The target is phasin, from Hyphomicrobiales.

Target sequence: MAEINPSAENIREMLTEALARLRKANEEYFELLERGLSSSPLPIADQAKQFCSFMQRNASATFDFGDKLVQARDVQDALKLQSEFFQGQMQALTDQARSMGESAMKAATGAFTPKN

Starting binder sequence: MSDFSELEDEAIELLKKLDDSDLSESEFPFLFQFTIIFVLTVFVAFLFSGDSSEEEIRKALDKYVDLLEKRFYRRRGIISDEIRRREE

A model of the two together, with the target as the first chain:
Amino acid sequence: MAEINPSAENIREMLTEALARLRKANEEYFELLERGLSSSPLPIADQAKQFCSFMQRNASATFDFGDKLVQARDVQDALKLQSEFFQGQMQALTDQARSMGESAMKAATGAFTPKN
Amino acid sequence: MSDFSELEDEAIELLKKLDDSDLSESEFPFLFQFTIIFVLTVFVAFLFSGDSSEEEIRKALDKYVDLLEKRFYRRRGIISDEIRRREE
């Protein structure tokens, strides 16, 4: 395992700053996307807003993971953080897919049994 | 070591898919976020391995960050134009 030196601290700072730049760009993207969805009267807009909210939470978790990964002490620490993050994201994706599938089934059921 | 090489190959493949004009609005956020994760993982692995100099890492990081920001701004422009079209 390589020793941590002043150059490594400079690299960690560069990574932290890069993550901050990307986080800002990502936040601006989703803010604009949500504004567009909020101006739409279409019924599918609720499902699209649900997806957008999930992606915002996913992005926030990704950048938080990046901040932790930059501070990892060694390779095993970094791999553990990565494994934990991927497991959490797979669970979050599964939960979101289930939620959106349930919303689609409710919509299909409503279309099959119209307004009573 | 072979694990790091595989991760680098996957990050490059994801970056290539981000350049693909066929990506839908539902696909772009997923691929972009996974690309960020892979790029960060590759750079942290390079940091601990000691195989790359600070200069090499700086150049690579600047390249990847600029590429990702350009993709964000392109997608933002598309969305902004759509919103303007609706409000007209």

All structures here are computed, and the effect of each change is inferred from those predictions rather than measured.

## Trial 1: positions 29 and 33

The binder receives two changes, P to N at position 29 and Q to L at position 33. P29 rests against target F30 and M55, while Q33 hydrogen bonds to target N58 and the M55 backbone and touches A59.

The pair is strongly favored by the calculation and becomes the baseline. N29 retains contact with target F30, and L33 lies against target A59, T62 and F63. Leucine probably suits this largely nonpolar patch, and removing proline may let the helix settle differently, but the two effects cannot be separated.

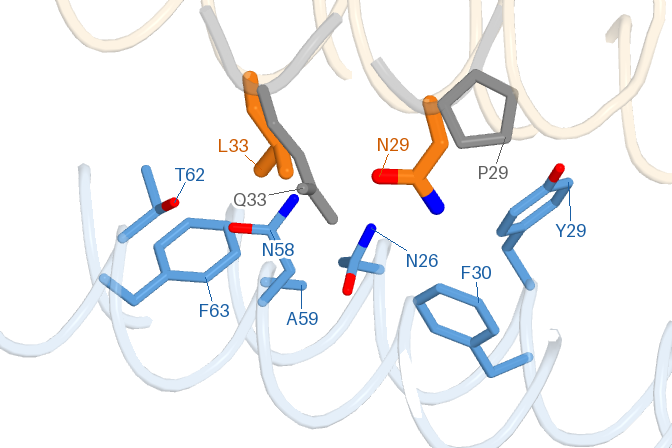
Q to L at 33 and P to N at 29 near target F30, A59, T62 and F63, with old side chains gray, new ones orange and target residues blue. Throughout, dashed lines are the polar contacts of just the one model drawn; the text goes by what most predictions agree on, which may be fewer bonds.

## Trial 2: positions 47, 48 and 72

The changes are L to F at position 47, F to W at 48 and F to L at 72. Binder L47 touches target A8, I11 and R12; F48 covers the target's A72–V75 stretch and A78; F72 meets target A25, N26 and Y29.

Predicted binding is essentially unchanged, so the baseline stays. W48 and L72 keep their predecessors' partners, while F47 loses target R12. Similar nonpolar coverage may explain the similar result.

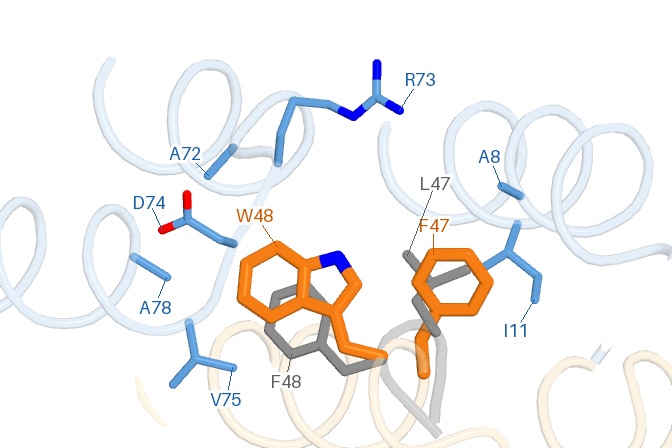
F to W at 48 and L to F at 47, with target A8, I11, A72–V75 and A78.

## Trial 3: positions 47 and 48

Here L to F at position 47 accompanies F to M at 48. The original leucine contacts target A8, I11 and R12, and the phenylalanine contacts target A72–V75 and A78.

Predicted binding is greatly reduced, and the pair is discarded. F47 again loses target R12, and M48 misses A78. Since F47 was tolerated in trial 2, suspicion falls on the flexible methionine, although these small contact differences hardly explain so large a drop.

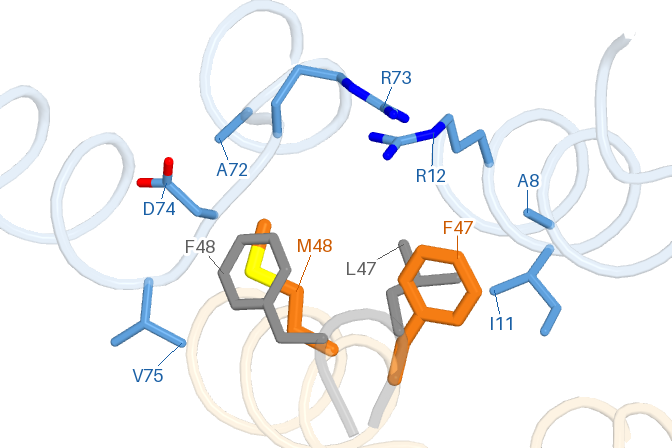
F to M at 48 and L to F at 47, with target A8, I11, R12 and A72–V75.

## Trial 4: positions 48 and 72

Two binder rings are replaced: F to L at position 48 and F to I at 72. The first lies on target A72–V75 and A78, the second on target A25, N26 and Y29.

This combination is predicted to be beneficial and is carried forward. L48 touches only target R73, D74 and V75, and I72 keeps the same partners. Elsewhere, binder N29 gains a hydrogen bond to target N26, and binder F32 also reaches N26. Compact branched side chains may let the helices seat better. Losing target A78, as both L48 and M48 do, is evidently not decisive.

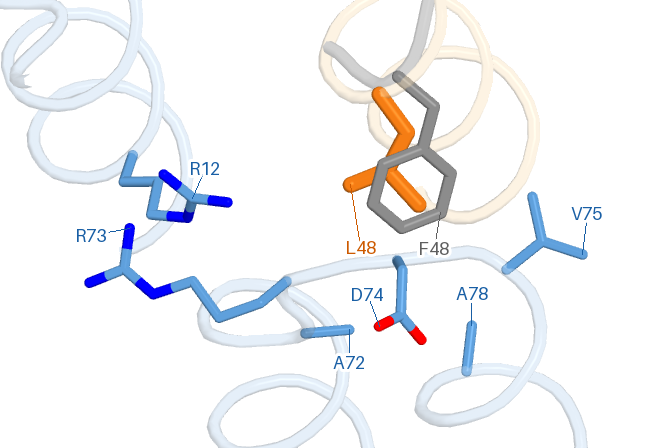
F to L at 48, with target A72–V75 and A78.

## Trial 5: positions 36 and 75

This trial makes I to K at position 36 and R to Q at 75. Binder I36 sits against target L22 and F63, and R75 against target Y29.

The calculation strongly disfavors the pair, which is dropped. Q75 still touches target Y29, but K36 loses L22, and binder N29 loses its hydrogen bond to target N26. The likeliest cause is the charge introduced between hydrophobic residues, where lysine would shed water with little compensation.

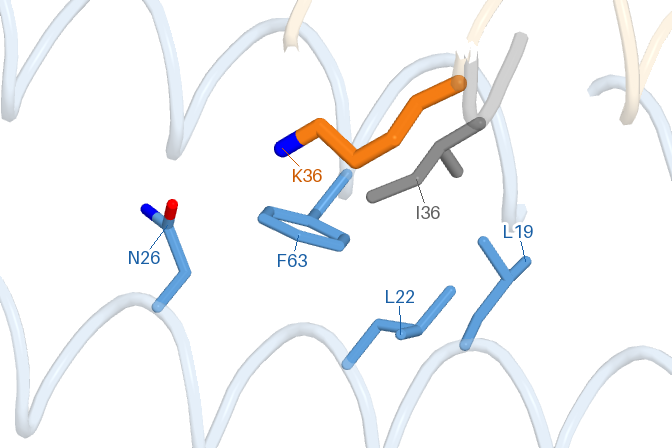
I to K at 36, with target L19, L22, N26 and F63.

## Trial 6: positions 25, 41 and 76

The changes are E to D at position 25, T to R at 41 and R to M at 76. Binder E25 hydrogen bonds to target Y29 and touches L33; T41 only grazes target L69 and Q82; R76 forms a salt bridge with target E28 and touches L32.

Together they are expected to enhance affinity, and all three enter the baseline. D25 keeps a backbone hydrogen bond to target Y29, R41 hydrogen bonds to target Q82, and M76 lies across target E28, Y29 and L32. Binder Y73 now hydrogen bonds to target E28. Arginine's reach and methionine's nonpolar packing may together outweigh the lost salt bridge.

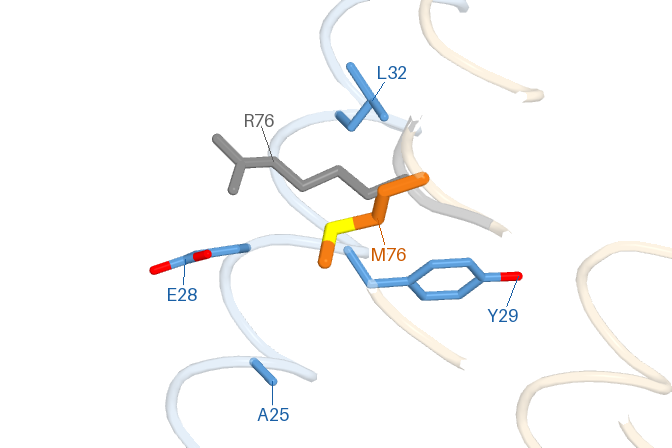
R to M at 76, with target A25, E28, Y29 and L32.

## Trial 7: positions 29, 33 and 76

Next come N to K at position 29, L to M at 33 and M to S at 76. Binder N29 hydrogen bonds to target N26 and touches Y29 and F30; L33 meets target A59, T62 and F63; M76 covers target E28, Y29 and L32.

The set is predicted to be deleterious and is not kept. K29 and M33 preserve the earlier contacts, with K29 adding target M55, but S76 only brushes target Y29 and L32. Serine is probably too small to cover that surface, though the other changes may contribute.

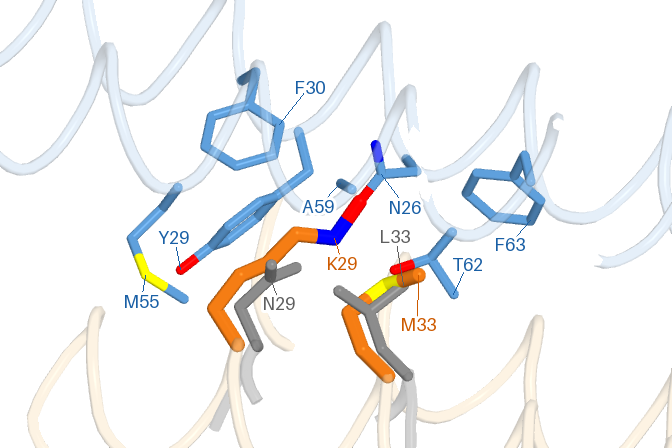
N to K at 29 and L to M at 33, with target N26, F30, M55, A59 and F63.

## Trial 8: positions 47 and 54

The binder takes L to I at position 47 and E to S at 54. L47 contacts target A8, I11 and R12, while E54 hydrogen bonds to target N10 and touches I11.

The calculation shows no clear preference, and the baseline stands. I47 retains target I11 and R12, whereas S54 makes only faint contact with target S7. The hydrogen bond to N10 appears dispensable, perhaps because water serves as well at the edge of the interface.

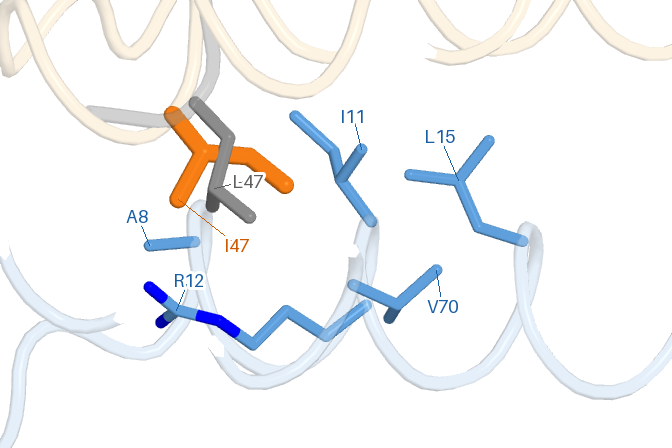
L to I at 47, with target A8, I11 and R12.

## Trial 9: positions 58, 65 and 69

The changes are R to V at position 58, V to T at 65 and E to D at 69. Binder R58 touches target M14, V65 touches target A18, and E69 forms a salt bridge with target R21.

The trio is predicted to be neutral and is not adopted. V58 still meets target M14, T65 meets target A18 and R21, and D69 keeps the salt bridge. Each replacement seems able to do its predecessor's job.

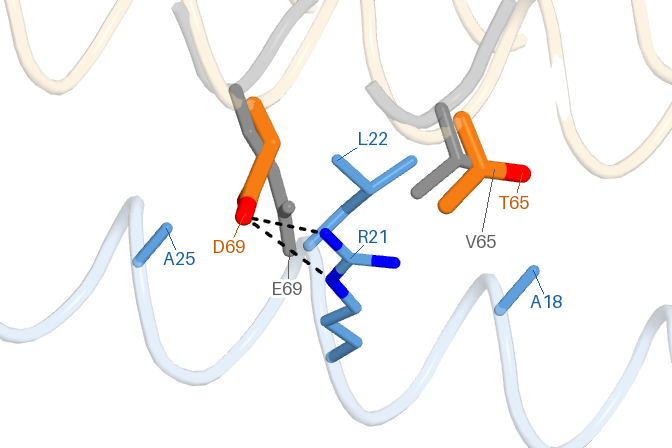
V to T at 65 and E to D at 69, with target A18, R21, L22 and A25.

## Trial 10: positions 30, 36 and 69

This trial combines F to L at position 30, I to K at 36 and E to M at 69. Binder F30 lightly touches target F54 and N58, I36 contacts target L22 and F63, and E69 pairs with target R21.

A large loss of affinity is expected, so the baseline is retained. L30 only grazes target L93, and K36 only grazes target N26 and F63. M69 reaches target L22 and A25 but cannot form the salt bridge. This second drop with K36 strengthens the inference that position 36 should be hydrophobic, though the lost charge pair may also matter.

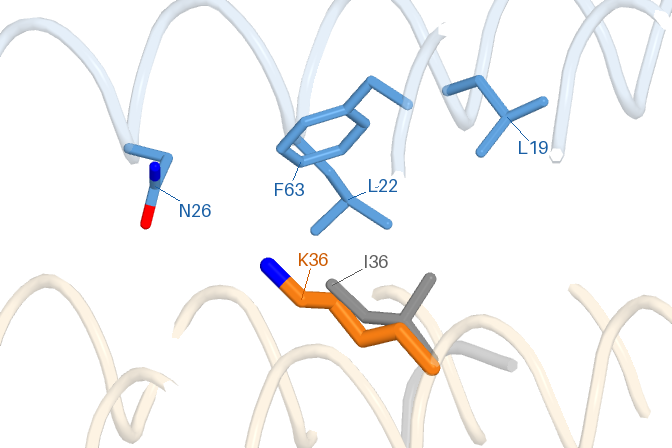
I to K at 36, with target L19, L22, N26 and F63.

## Trial 11: positions 47 and 87

The changes are L to M at position 47 and E to S at 87. Binder L47 lies against target A8, I11 and R12, and E87 scarcely reaches target S39.

Predicted binding is about the same, and neither change is kept. M47 contacts target I11 and R12, while S87 has no consistent partner. Position 47 seems to accept various nonpolar shapes, and position 87 probably contributes little.

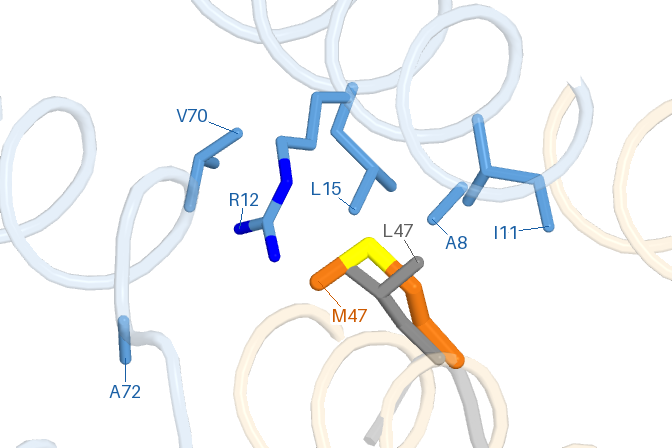
L to M at 47, with target A8, I11 and R12.

## Trial 12: positions 32, 37 and 76

The binder receives F to V at position 32, I to D at 37 and M to P at 76. F32 touches target N26, I37 sits on target T62 and F65, and M76 spans target E28, Y29 and L32.

This set is heavily disfavored by the calculation and is set aside. V32 and D37 keep only marginal contact, with target N26 and F65 respectively, and P76 loses target E28. Aspartate beside an aromatic ring and proline within a helix are both plausible causes.

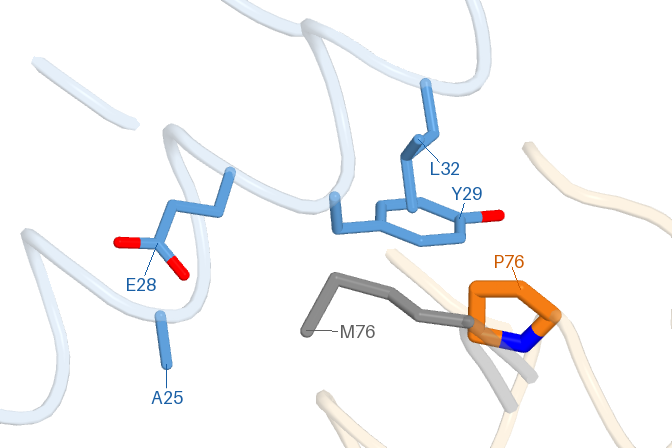
M to P at 76, with target A25, E28, Y29 and L32.

## Trial 13: positions 29 and 54

The changes are N to Y at position 29 and E to Y at 54. Binder N29 hydrogen bonds to target N26 and touches Y29 and F30; E54 hydrogen bonds to target N10 and touches I11.

Predicted binding is reduced, leaving the baseline in place. The new tyrosine at 29 reaches target M55 and A59 and hydrogen bonds to their backbones, but gives up N26. Binder Y54 lies on target N10 and M14. Elsewhere, binder L40 loses target L15 and binder I72 loses target N26, so the added bulk may shift the helices out of their better fit.

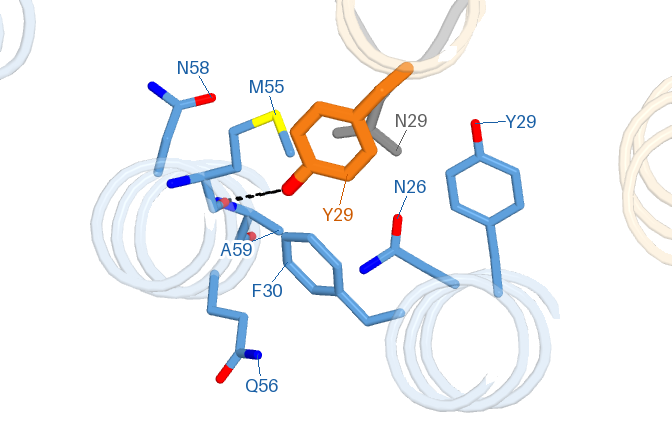
N to Y at 29, with target N26, Y29, F30, M55 and A59.

## Trial 14: positions 40 and 69

Here the changes are L to N at position 40 and E to Q at 69. Binder L40 nestles among target L15, L19, G66, L69 and V70, and E69 makes its salt bridge with target R21.

The pair is predicted to be highly deleterious and is dropped. N40 has only weak contact with the same pocket, and Q69 hydrogen bonds to target R21 without the charge pairing. A polar amide in so hydrophobic a pocket is probably the main cost, though neither change is tested alone.

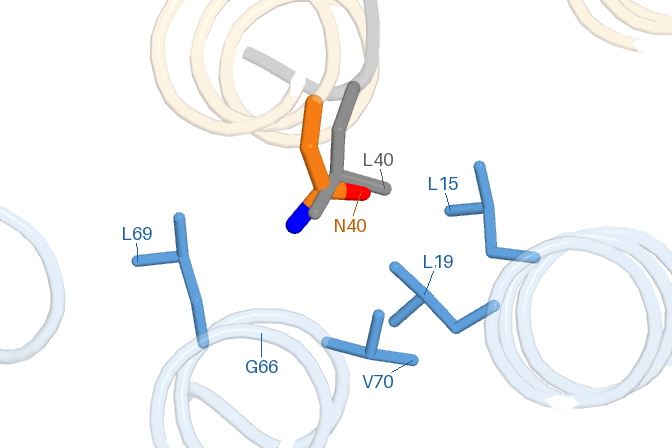
L to N at 40, with target L15, L19, G66, L69 and V70.

## Trial 15: positions 41 and 47

This trial pairs R to T at position 41 with L to F at 47. Binder R41 lies along target Q82 and hydrogen bonds to it, while L47 touches target A8, I11 and R12.

The changes are expected to reduce affinity and are not kept. F47 has the same partners as leucine, and T41 hydrogen bonds to target Q82 without packing against it. The loss of arginine's long side chain is a plausible cause, although F47 may share the responsibility.

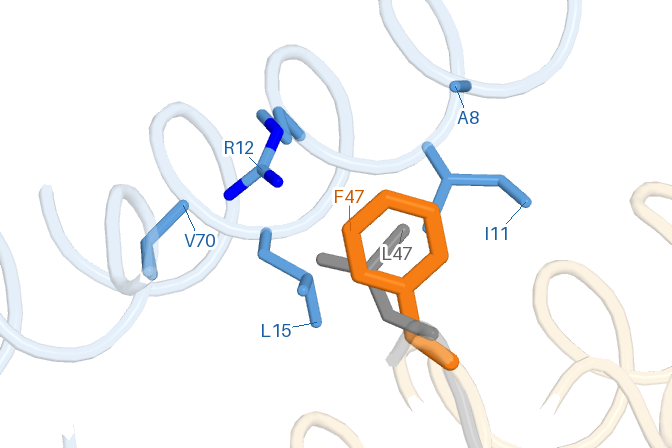
L to F at 47, with target A8, I11 and R12.

## Trial 16: positions 48, 72 and 75

The changes are L to Q at position 48, I to K at 72 and R to P at 75. Binder L48 contacts target R73–V75, I72 contacts target A25, N26 and Y29, and R75 just brushes target Y29.

Predicted binding falls sharply, and the set is discarded. The calculation cannot place this binder reliably, so no new contacts can be described. Making two nonpolar contact residues polar could be responsible, as could a proline that distorts the helix.

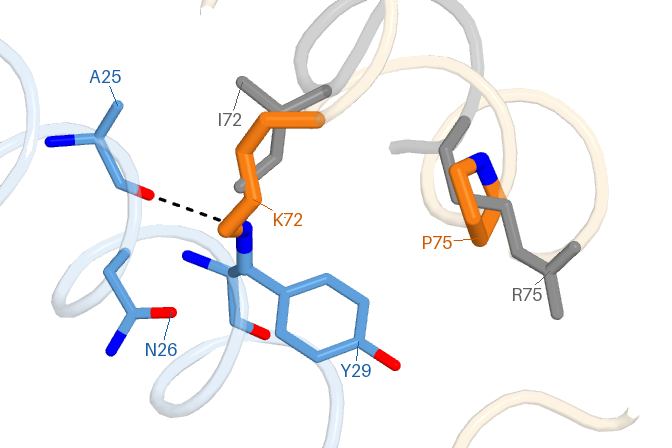
I to K at 72 and R to P at 75, with target A25, N26 and Y29.

## Trial 17: positions 41 and 44

Now R to T at position 41 comes with V to F at 44. Binder R41 touches and hydrogen bonds to target Q82, and V44 rests on target L69.

The calculation disfavors this pair, so the baseline holds. F44 reaches target L69, V70, A72 and A78, but T41 only skims target L69 and Q82. Both trials that restore threonine fare worse, which suggests that R41 is useful, though the larger ring may also crowd its site.

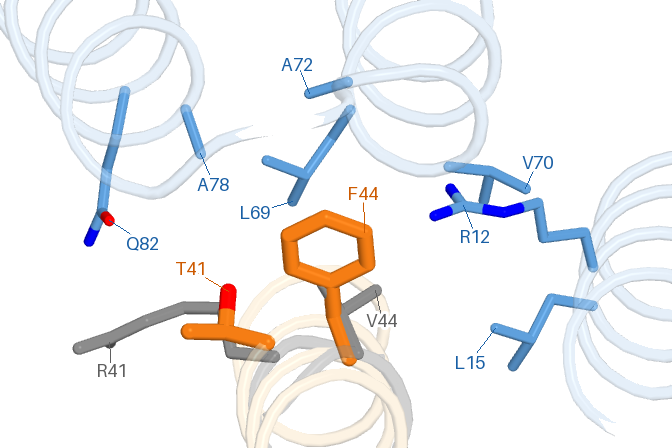
V to F at 44 and R to T at 41, with target L69, V70, A72, A78 and Q82.

## Trial 18: positions 30 and 65

The changes are F to T at position 30 and V to T at 65. Binder F30 makes light contact with target F54 and N58, and V65 touches target A18.

The outcome is predicted to be neutral, and the baseline is unchanged. T30 has no persistent target contact, while T65 meets target A18 and L22. The ring at 30 apparently adds little, and threonine probably substitutes at 65 because its shape resembles valine's.

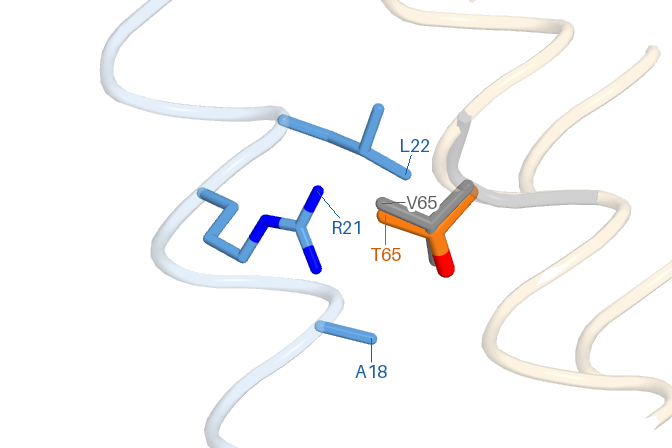
V to T at 65, with target A18, R21 and L22.

## What the predictions favor

The best design is the baseline set in trial 6, which carries D25, N29, L33, R41, L48, I72 and M76 from trials 1, 4 and 6. Its interface is modelled with confidence, and its predicted binding is much better than that of the starting binder.

Final binder sequence: MSDFSELEDEAIELLKKLDDSDLSDSEFNFLFLFTIIFVLRVFVAFLLSGDSSEEEIRKALDKYVDLLEKRIYRRMGIISDEIRRREE

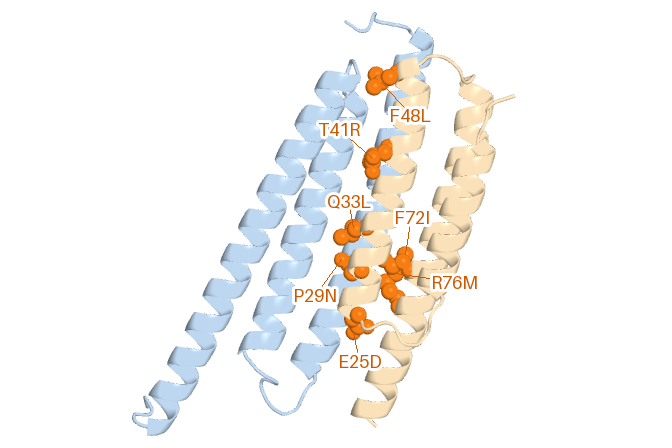
The final complex, with the target pale blue, the binder pale orange and side chains that differ from the start as orange spheres.

The predictions favor a largely nonpolar face formed by two binder helices, although individual roles are inferred from changes made in groups. On one helix, L33, I36, I37 and L40 cover the target surface formed by L15, L19, L22, A59, T62, F63, F65, L69 and V70, and these positions appear to need hydrophobic side chains. Leucine is the favored choice at 48, beside target R73–V75. On the other helix, I72 and M76 supply medium-sized nonpolar side chains around target Y29.

The favored polar contacts are binder N29 with target N26, binder R41 with target Q82, and an acidic residue at 69 with target R21. Binder positions 30, 54, 58, 65 and 87 tolerate the smaller or similar-sized residues tried, and position 47 accepts isoleucine or methionine.

The calculations argue against charged or polar residues at 36, 37, 40, 48 and 72, methionine at 48, serine at 76, and proline at 75 or 76. Extra bulk also calls for caution: the variants with tyrosine at 29 or phenylalanine at 44 reach more of the target, yet are predicted to bind less well.